Scientist: How does this starting antibody Fv sit on the Clostridium sporulation protein YqfC?

Target: MVKKSSVKEKVTEKLSLPKDIVLNMPNIKILGDKEVLIENHGGIIEYTADVVKLKSSLGEILIKGEGFQIKDISEDDIYILGKIDSLGFIK

Starting design: VH: QVQLLESGAELARPGASVKLSCKASGYTYTVKAFQWVRQRPGQGLEWIGAIWPGDGDTRYSQKFKGKATLTADTSSSTASMQLSSLASEDSAVYYCARTYKSRQYWGQGTSVTVSS VL: DIQMTQSPSSLSASLGGKVTITCKANQDISFLLAWYQHKPGKGPRLLIYYASRLSSGISSRFSGSGSGRDYSFSISNLEPEDAATYYCLQLLTPPRTFGGGTKLEIK

The predicted pose of the binder on its target:
């Protein structure tokens, strides 16, 4: 039993959102302006040294910066190193 | 058990249309696209397109624009592909695929035969 | 679209041997490449993603390498079950594109 899933279920109940949407939201962890981990993304649309664009349940995640490199990757998660200038969601 | 179940074999005349389906079962919702691939007899794999069910966004290989139309229904976890104006070169096995919890799942394949 | 040139188109090899297959992209794809095995009557099977990472449950007899535009895939200690057609697929951006495939026969 993993504690992470129970936190997502609690948020779903409190906000009256459909559980399936909340359980698949992207989880974005940023360390300073140098590292970002994105969990539950919907796939890579663009990846260059200056731009990372991913699908997500909240729209496309657009990260702009310099020197982006993938440190680790799986089908659901991506861990990127580089200088982050901006991160946002676009439609 | 997680699986993708594709619709049954199709036999069609030239010029007709068919609609193939791909149902995900055993899944909790995922943000991943349904992807479609085909293989013609004696040929390699061809990537057709992808659909993200959440926002309906689609991407197509140029070859299949106007030939294939992808739709998805999140409530039934089903993706569909309509193939229009069928010709003999559309005779192939059509596969769907999707990722769930870092594993990639493929349907069993749907055979489409176009004959005069 | 990104074009993938895969070679050779076919090869034959002996049990216990080793084979190597290559794919070349027409632009830098930054390791975003997968290798698939496909046998008649079955859906494709993902072997390697991100150029060199083994998919879950895949034997370490399969390996991948490369960078930039040039990528290689190898099978060591060939077994009869390795007879299949193998494909690369670029993962950089949709539309995705397969290489032309390599049919492997085991003697």
């Amino acid at each position: 039993m993993v504690k992470k899933s129970s936190v997502k279920e609690k948020v779903t109940e409190k906000l009256s959102l459909p559980k399936d949407i909340v359980l698949n939201m992207p989880n974005i962890k940023i360390l300073g302006d140098k590292e970002v981990l994105i969990e539950n993304h919907g796939g890579i649309i663009e990846y260059t040294a200056d731009v990372v664009k991913l699908k997500s349940s909240l729209g496309e995640i657009l990260i702009k910066g310099e020197g982006f490199q993938i440190k680790d990757i799986s089908e659901d998660d991506i861990y990127i190193l580089g200088k982050i200038d901006s991160l946002g969601f676009i439609k | 058990q997680v699986q993708l179940l594709e619709s049954g074999a199709e036999l069609a005349r030239p010029g007709a249309s068919v609609k193939l389906s791909c149902k995900a079962s055993g899944y909790t919702y995922t943000v991943k696209a349904f992807q479609w691939v085909r293989q013609r007899p004696g040929q390699g794999l061809e990537w057709i397109g992808a659909i993200w069910p959440g926002d309906g966004d689609t991407r197509y290989s140029q070859k299949f624009k106007g030939k294939a139309t992808l739709t998805a229904d999140t409530s039934s976890s089903t993706a569909s592909m309509q193939l229009s104006s069928l010709a003999s070169e559309d005779s192939a096995v059509y596969y769907c695929a999707r990722t769930y919890k870092s594993r990639q799942y493929w349907g069993q394949g749907t055979s489409v035969t176009v004959s005069s | 679209d990104i074009q993938m040139t895969q070679s050779p188109s076919s090869l034959s090899a002996s049990l216990g041997g080793k084979v190597t297959i290559t794919c070349k992209a027409n632009q830098d794809i930054s390791f975003l490449l997968a290798w698939y095995q496909h046998k008649p009557g079955k859906g494709p099977r993902l072997l390697i993603y991100y150029a060199s990472r083994l998919s879950s449950g895949i034997s370490s007899r399969f390996s991948g390498s490369g960078s930039g535009r040039d990528y290689s895939f190898s099978i060591s200690n060939l077994e009869p079950e390795d007879a299949a057609t193998y494909y690369c697929l670029q993962l950089l951006t949709p539309p995705r594109t397969f290489g032309g495939g390599t049919k492997l026969e085991i003697k």

Colleague: All structures and outcomes here are computed, not measured. With each chain numbered sequentially, heavy Lys32 forms a salt bridge with target Asp76 and hydrogen bonds to the backbone of target His41 and Glu75. Heavy Asp55 and Asp57 pair with target Lys55. The light chain covers target Ile44, Ile45, Tyr47, Ile70 and Ile73.

Scientist: Suppose heavy D55Q and light L32A, L92F and R96F were introduced. What would happen to binding?

Colleague: It would likely weaken greatly, so the start remains the parent sequence, our best so far. The original residues supply a salt bridge to target Lys55, packing against target Ile44 and Tyr47, and a hydrogen bond to that isoleucine's backbone. The variant cannot be placed reliably, so its contacts are unknown.

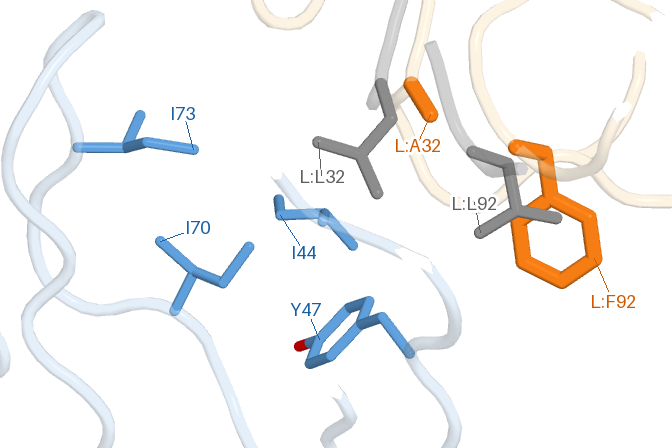
Light L92F and L32A are overlaid on the earlier pose near target Ile44 and Tyr47, with old side chains gray, new ones orange and target residues blue. Only one of the repeated predictions is pictured each time, with dashes for its possible hydrogen bonds; only those that persist from model to model count as bonds in the text.

Scientist: Say we engineered in heavy R59K and light S30A, Y49N and Y50H. Gain, loss, or no real change?

Colleague: No real change is predicted, and none is kept. Heavy Lys59 lacks arginine's salt bridge to target Glu60, while light Asn49 gains a hydrogen bond to target Glu75, perhaps compensating. Light Ala30 and His50 still rest against the target.

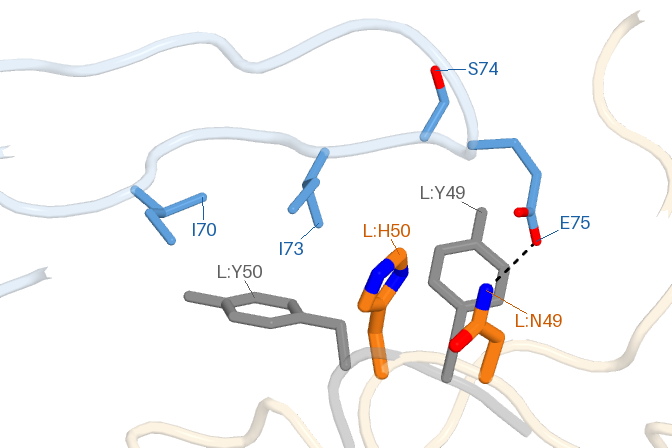
Light Y50H and Y49N appear with target Ile70, Ile73, Ser74 and Glu75.

Scientist: Predict how heavy V31N, T99W and S102H with light L92A shift affinity.

Colleague: Upward; affinity likely rises, and all four enter the parent sequence. Heavy Asn31 hydrogen bonds to the backbone of target Asn40 and His41, and light Ala92 trades packing on target Tyr47 for a bond between their backbones. Heavy Trp99 lies against target Glu75, as threonine does, while heavy His102 loses serine's bonds to target Asp76. This step cannot credit any single mutation.

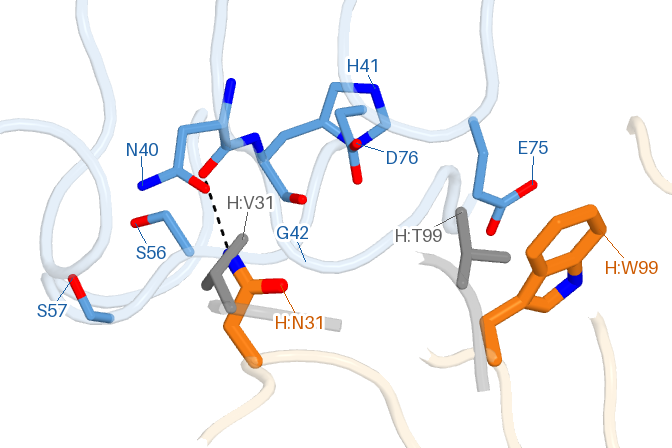
Heavy V31N and T99W appear with target Asn40, His41, Gly42 and Glu75.

Scientist: What is the expected affinity change for heavy K32G?

Colleague: A large expected decrease, so lysine stays. Glycine loses the salt bridge to target Asp76 and the bond to target His41. The pose shifts and heavy Asn31 loses its contacts too, suggesting that lysine anchors this loop.

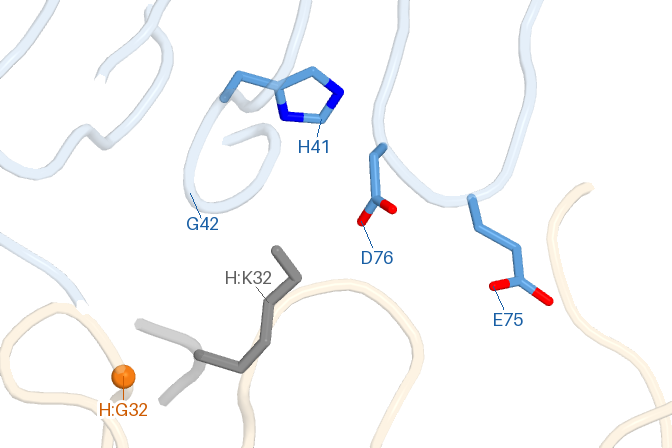
Heavy K32G is shown with target His41, Gly42, Glu75 and Asp76.

Scientist: Would light A92G make a stronger or weaker candidate?

Colleague: Weaker, by prediction, so alanine stays. The backbone bond to target Tyr47 disappears. Glycine has the atoms to make it, but its flexibility may leave the loop less well positioned.

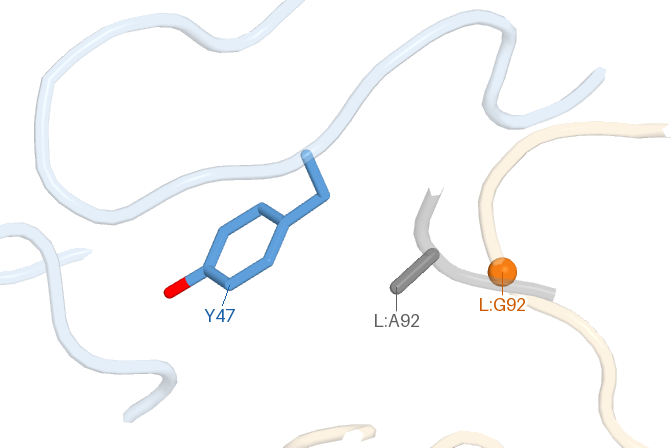
Light A92G is shown with target Tyr47.

Scientist: Suppose we introduced heavy T58A and H102G with light F31I. What happens to binding?

Colleague: It would likely improve, and all three carry forward. Unlike histidine, heavy Gly102 hydrogen bonds through its backbone to target Glu75, perhaps because it can approach more closely. Light Ile31 only grazes target Ile70 and Ile73, and heavy Ala58 makes no lasting contact, though either could contribute.

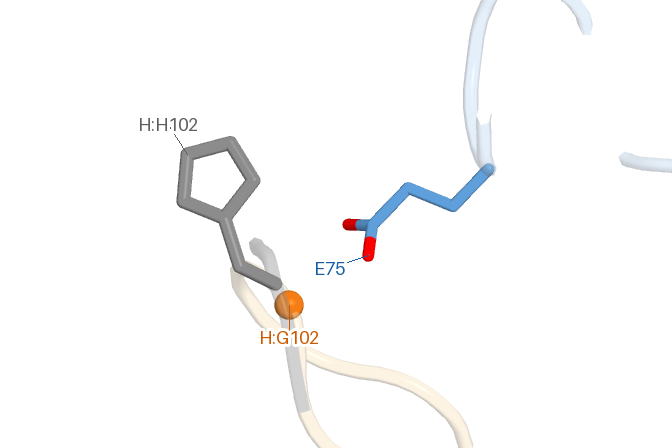
Heavy H102G is shown with target Glu75.

Scientist: Say we combined heavy Y29F with light S30G, I31F and R53Y. Gain, loss, or neither?

Colleague: A large predicted loss, so the parent sequence stands. Light Gly30 largely lets go of target Tyr47, and light Phe31 loses isoleucine's faint contacts. Heavy Phe29 still meets target Asn24, and light Tyr53 keeps the bond to target Ile73's backbone, though it removes a positive charge near target Asp72. These modest differences don't clearly explain the drop's size.

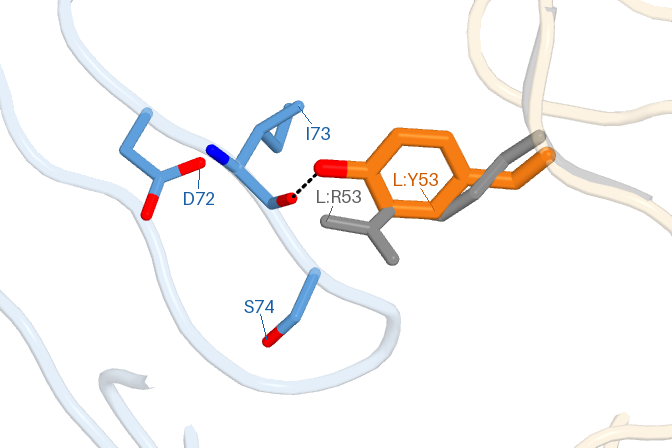
Light R53Y appears with target Asp72, Ile73 and Ser74.

Scientist: Which way does heavy D57S shift affinity?

Colleague: Downward; affinity likely drops sharply, so aspartate stays. Its salt bridge and packing with target Lys55 give way to a hydrogen bond, suggesting that a neutral polar group cannot replace the negative charge.

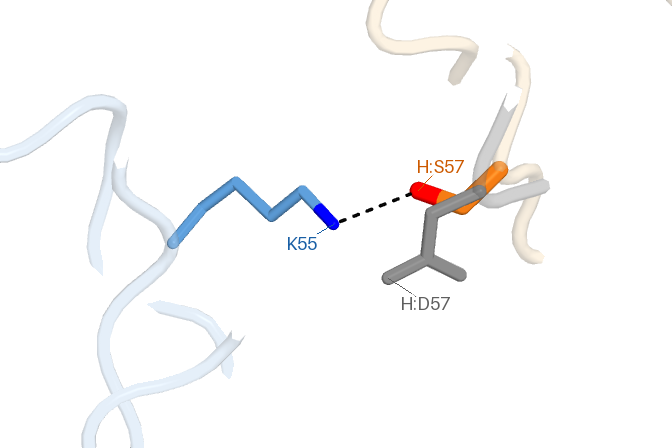
Heavy D57S is shown with target Lys55.

Scientist: What change is expected from heavy K32N, G102R and R103K with light L32A?

Colleague: A large decrease in predicted affinity, and none is kept. Heavy Asn32 reaches target Glu75's backbone but cannot form the salt bridge to target Asp76. Heavy Arg102 loses glycine's bond to target Glu75, and heavy Lys103 loses a glancing contact there. Light Ala32 seems too short to pack against target Tyr47 and Ile70 as leucine does. Any of these could matter.

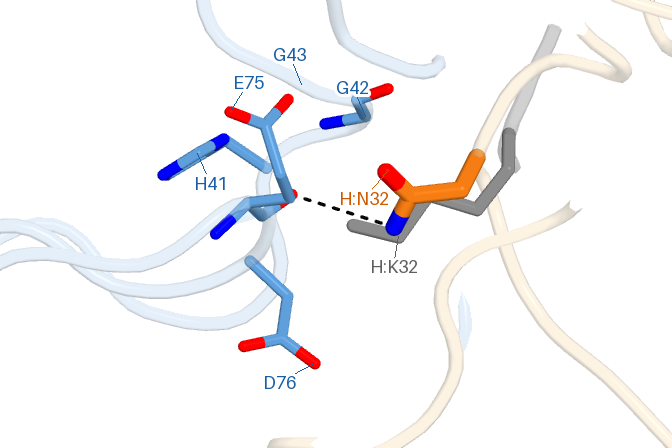
Heavy K32N appears with target His41, Gly42, Glu75 and Asp76.

Scientist: Would heavy T30S be stronger or weaker?

Colleague: Neither; it is modelled as equivalent, and threonine stays. Neither residue holds a contact with the target, which probably makes the methyl group dispensable.

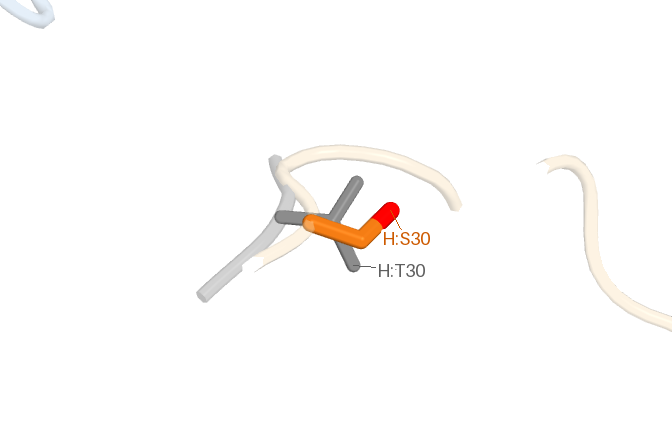
Heavy T30S is shown with no target residue near enough to draw.

Scientist: Suppose heavy K32G were introduced into the current parent sequence. What would binding do?

Colleague: It would probably weaken greatly again, so lysine remains. Glycine merely brushes target Gly42, losing the links to target His41, Glu75 and Asp76. Heavy Asn31 again loses its hydrogen bonds, supporting the idea of an anchor.

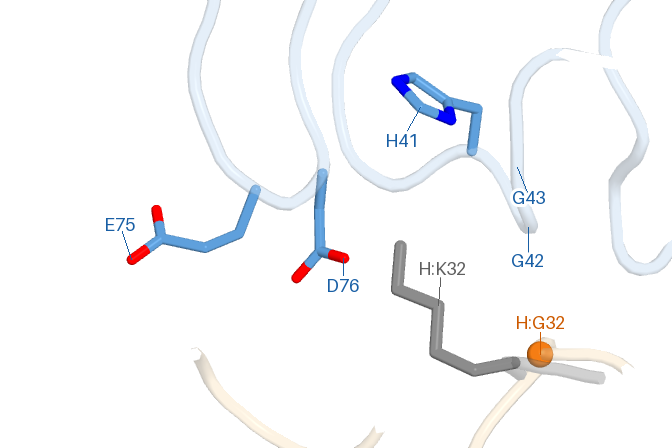
Heavy K32G appears with target His41, Gly42, Gly43, Glu75 and Asp76.

Scientist: Say we engineered in light P94L. Gain, loss, or no real change?

Colleague: A predicted gain, and it joins the parent sequence. Proline rests against target Glu46, whereas leucine packs against target Ile45 and bonds with it backbone to backbone. Proline lacks a backbone NH, so replacing it plausibly lets the loop pair with this target strand.

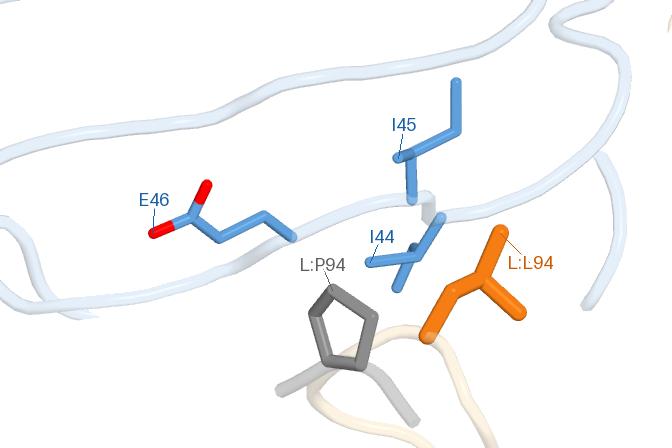
Light P94L is shown with target Ile44, Ile45 and Glu46.

Scientist: Predict the direction for light L94R.

Colleague: Downward; affinity likely drops, so leucine stays. Arginine keeps both interactions with target Ile45 and adds a bond to target Ile44's backbone, so the contacts don't explain the loss. Placing a charge against a hydrophobic surface may be costly.

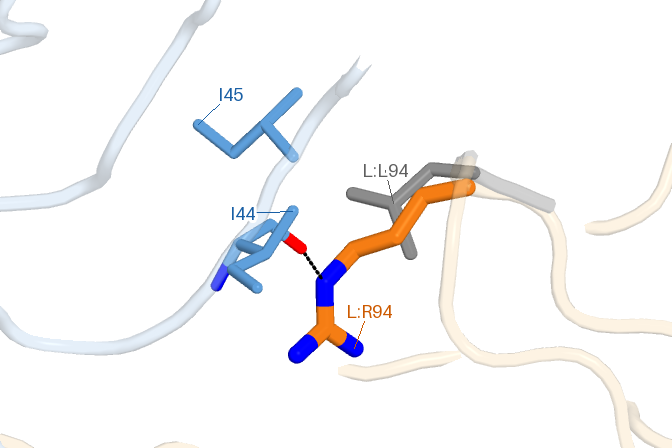
Light L94R is shown with target Ile44 and Ile45.

Scientist: What is the expected affinity change for heavy N31V?

Colleague: None to speak of is expected, and asparagine stays. Valine still sits against target Gly42 but loses the bonds to target Asn40 and His41. Those bonds apparently add little here, hinting that the earlier gain with heavy V31N owes more to its companion mutations.

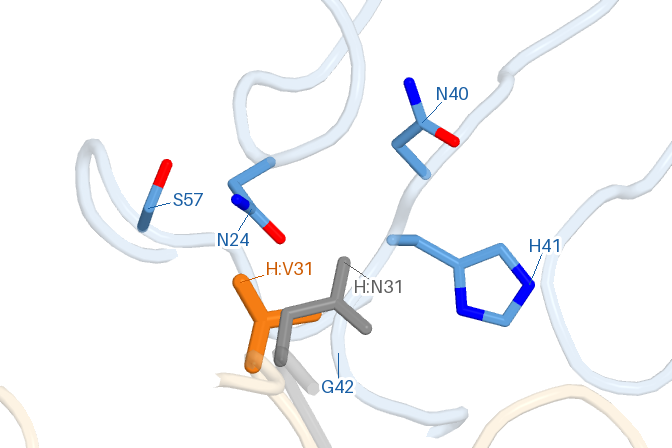
Heavy N31V appears with target Asn40, His41 and Gly42.

Scientist: Would light L32V, L91V, A92L and R96Y together make a stronger or weaker candidate?

Colleague: Much weaker, by prediction, so none is kept. Light Val32 loses leucine's close packing with target Ile44, Tyr47 and Ile70, and light Leu92 exchanges the backbone bond to target Tyr47 for packing. Light Val91 still skims target Ile44, and light Tyr96 preserves the bond to its backbone. The first two mutations are plausible causes, but neither is isolated.

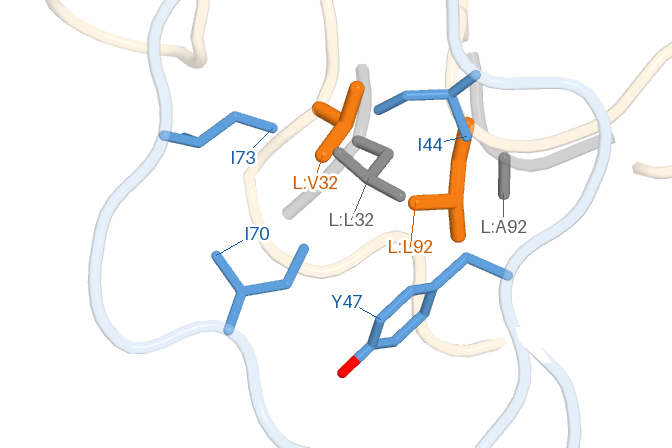
Light A92L and L32V appear with target Ile44, Tyr47, Ile70 and Ile73.

Scientist: Which design is best overall?

Colleague: The one carrying heavy V31N, T58A, T99W and S102G with light F31I, L92A and P94L. It is predicted to bind far better than the start, with a confidently modelled interface.

Final design: VH: QVQLLESGAELARPGASVKLSCKASGYTYTNKAFQWVRQRPGQGLEWIGAIWPGDGDARYSQKFKGKATLTADTSSSTASMQLSSLASEDSAVYYCARWYKGRQYWGQGTSVTVSS VL: DIQMTQSPSSLSASLGGKVTITCKANQDISILLAWYQHKPGKGPRLLIYYASRLSSGISSRFSGSGSGRDYSFSISNLEPEDAATYYCLQLATLPRTFGGGTKLEIK

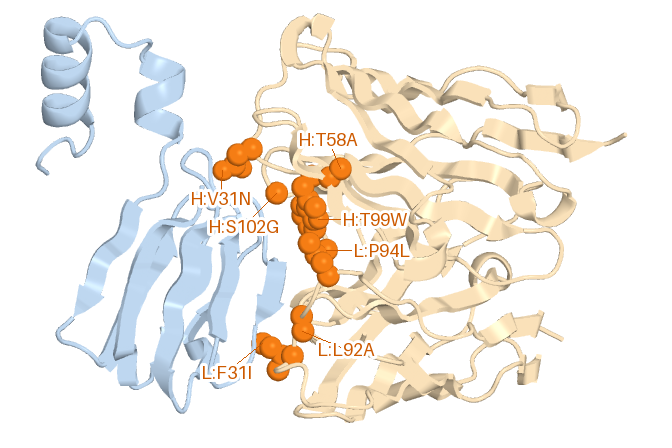
The final complex shows the target in pale blue, the binder in pale orange and side chains that differ from the start as orange spheres.

Scientist: What does this target want from a binder?

Colleague: The predictions favor complementary charges on the heavy chain: Lys32 for target Asp76, and Asp57, alongside heavy Asp55, for target Lys55. On the light chain, they favor small Ala92 and hydrophobic Leu94, whose backbones pair with target Tyr47 and Ile45. Light Leu32 on the hydrophobic patch and heavy Trp99 and Gly102 beside target Glu75 also look suitable, though that evidence comes only from combined mutations. Heavy positions 30 and 31 tolerate the alternatives tried.

The predictions argue against removing the charge at heavy 32 or 57, glycine at light 92, proline or arginine at light 94 and, less certainly, a shorter side chain at light 32.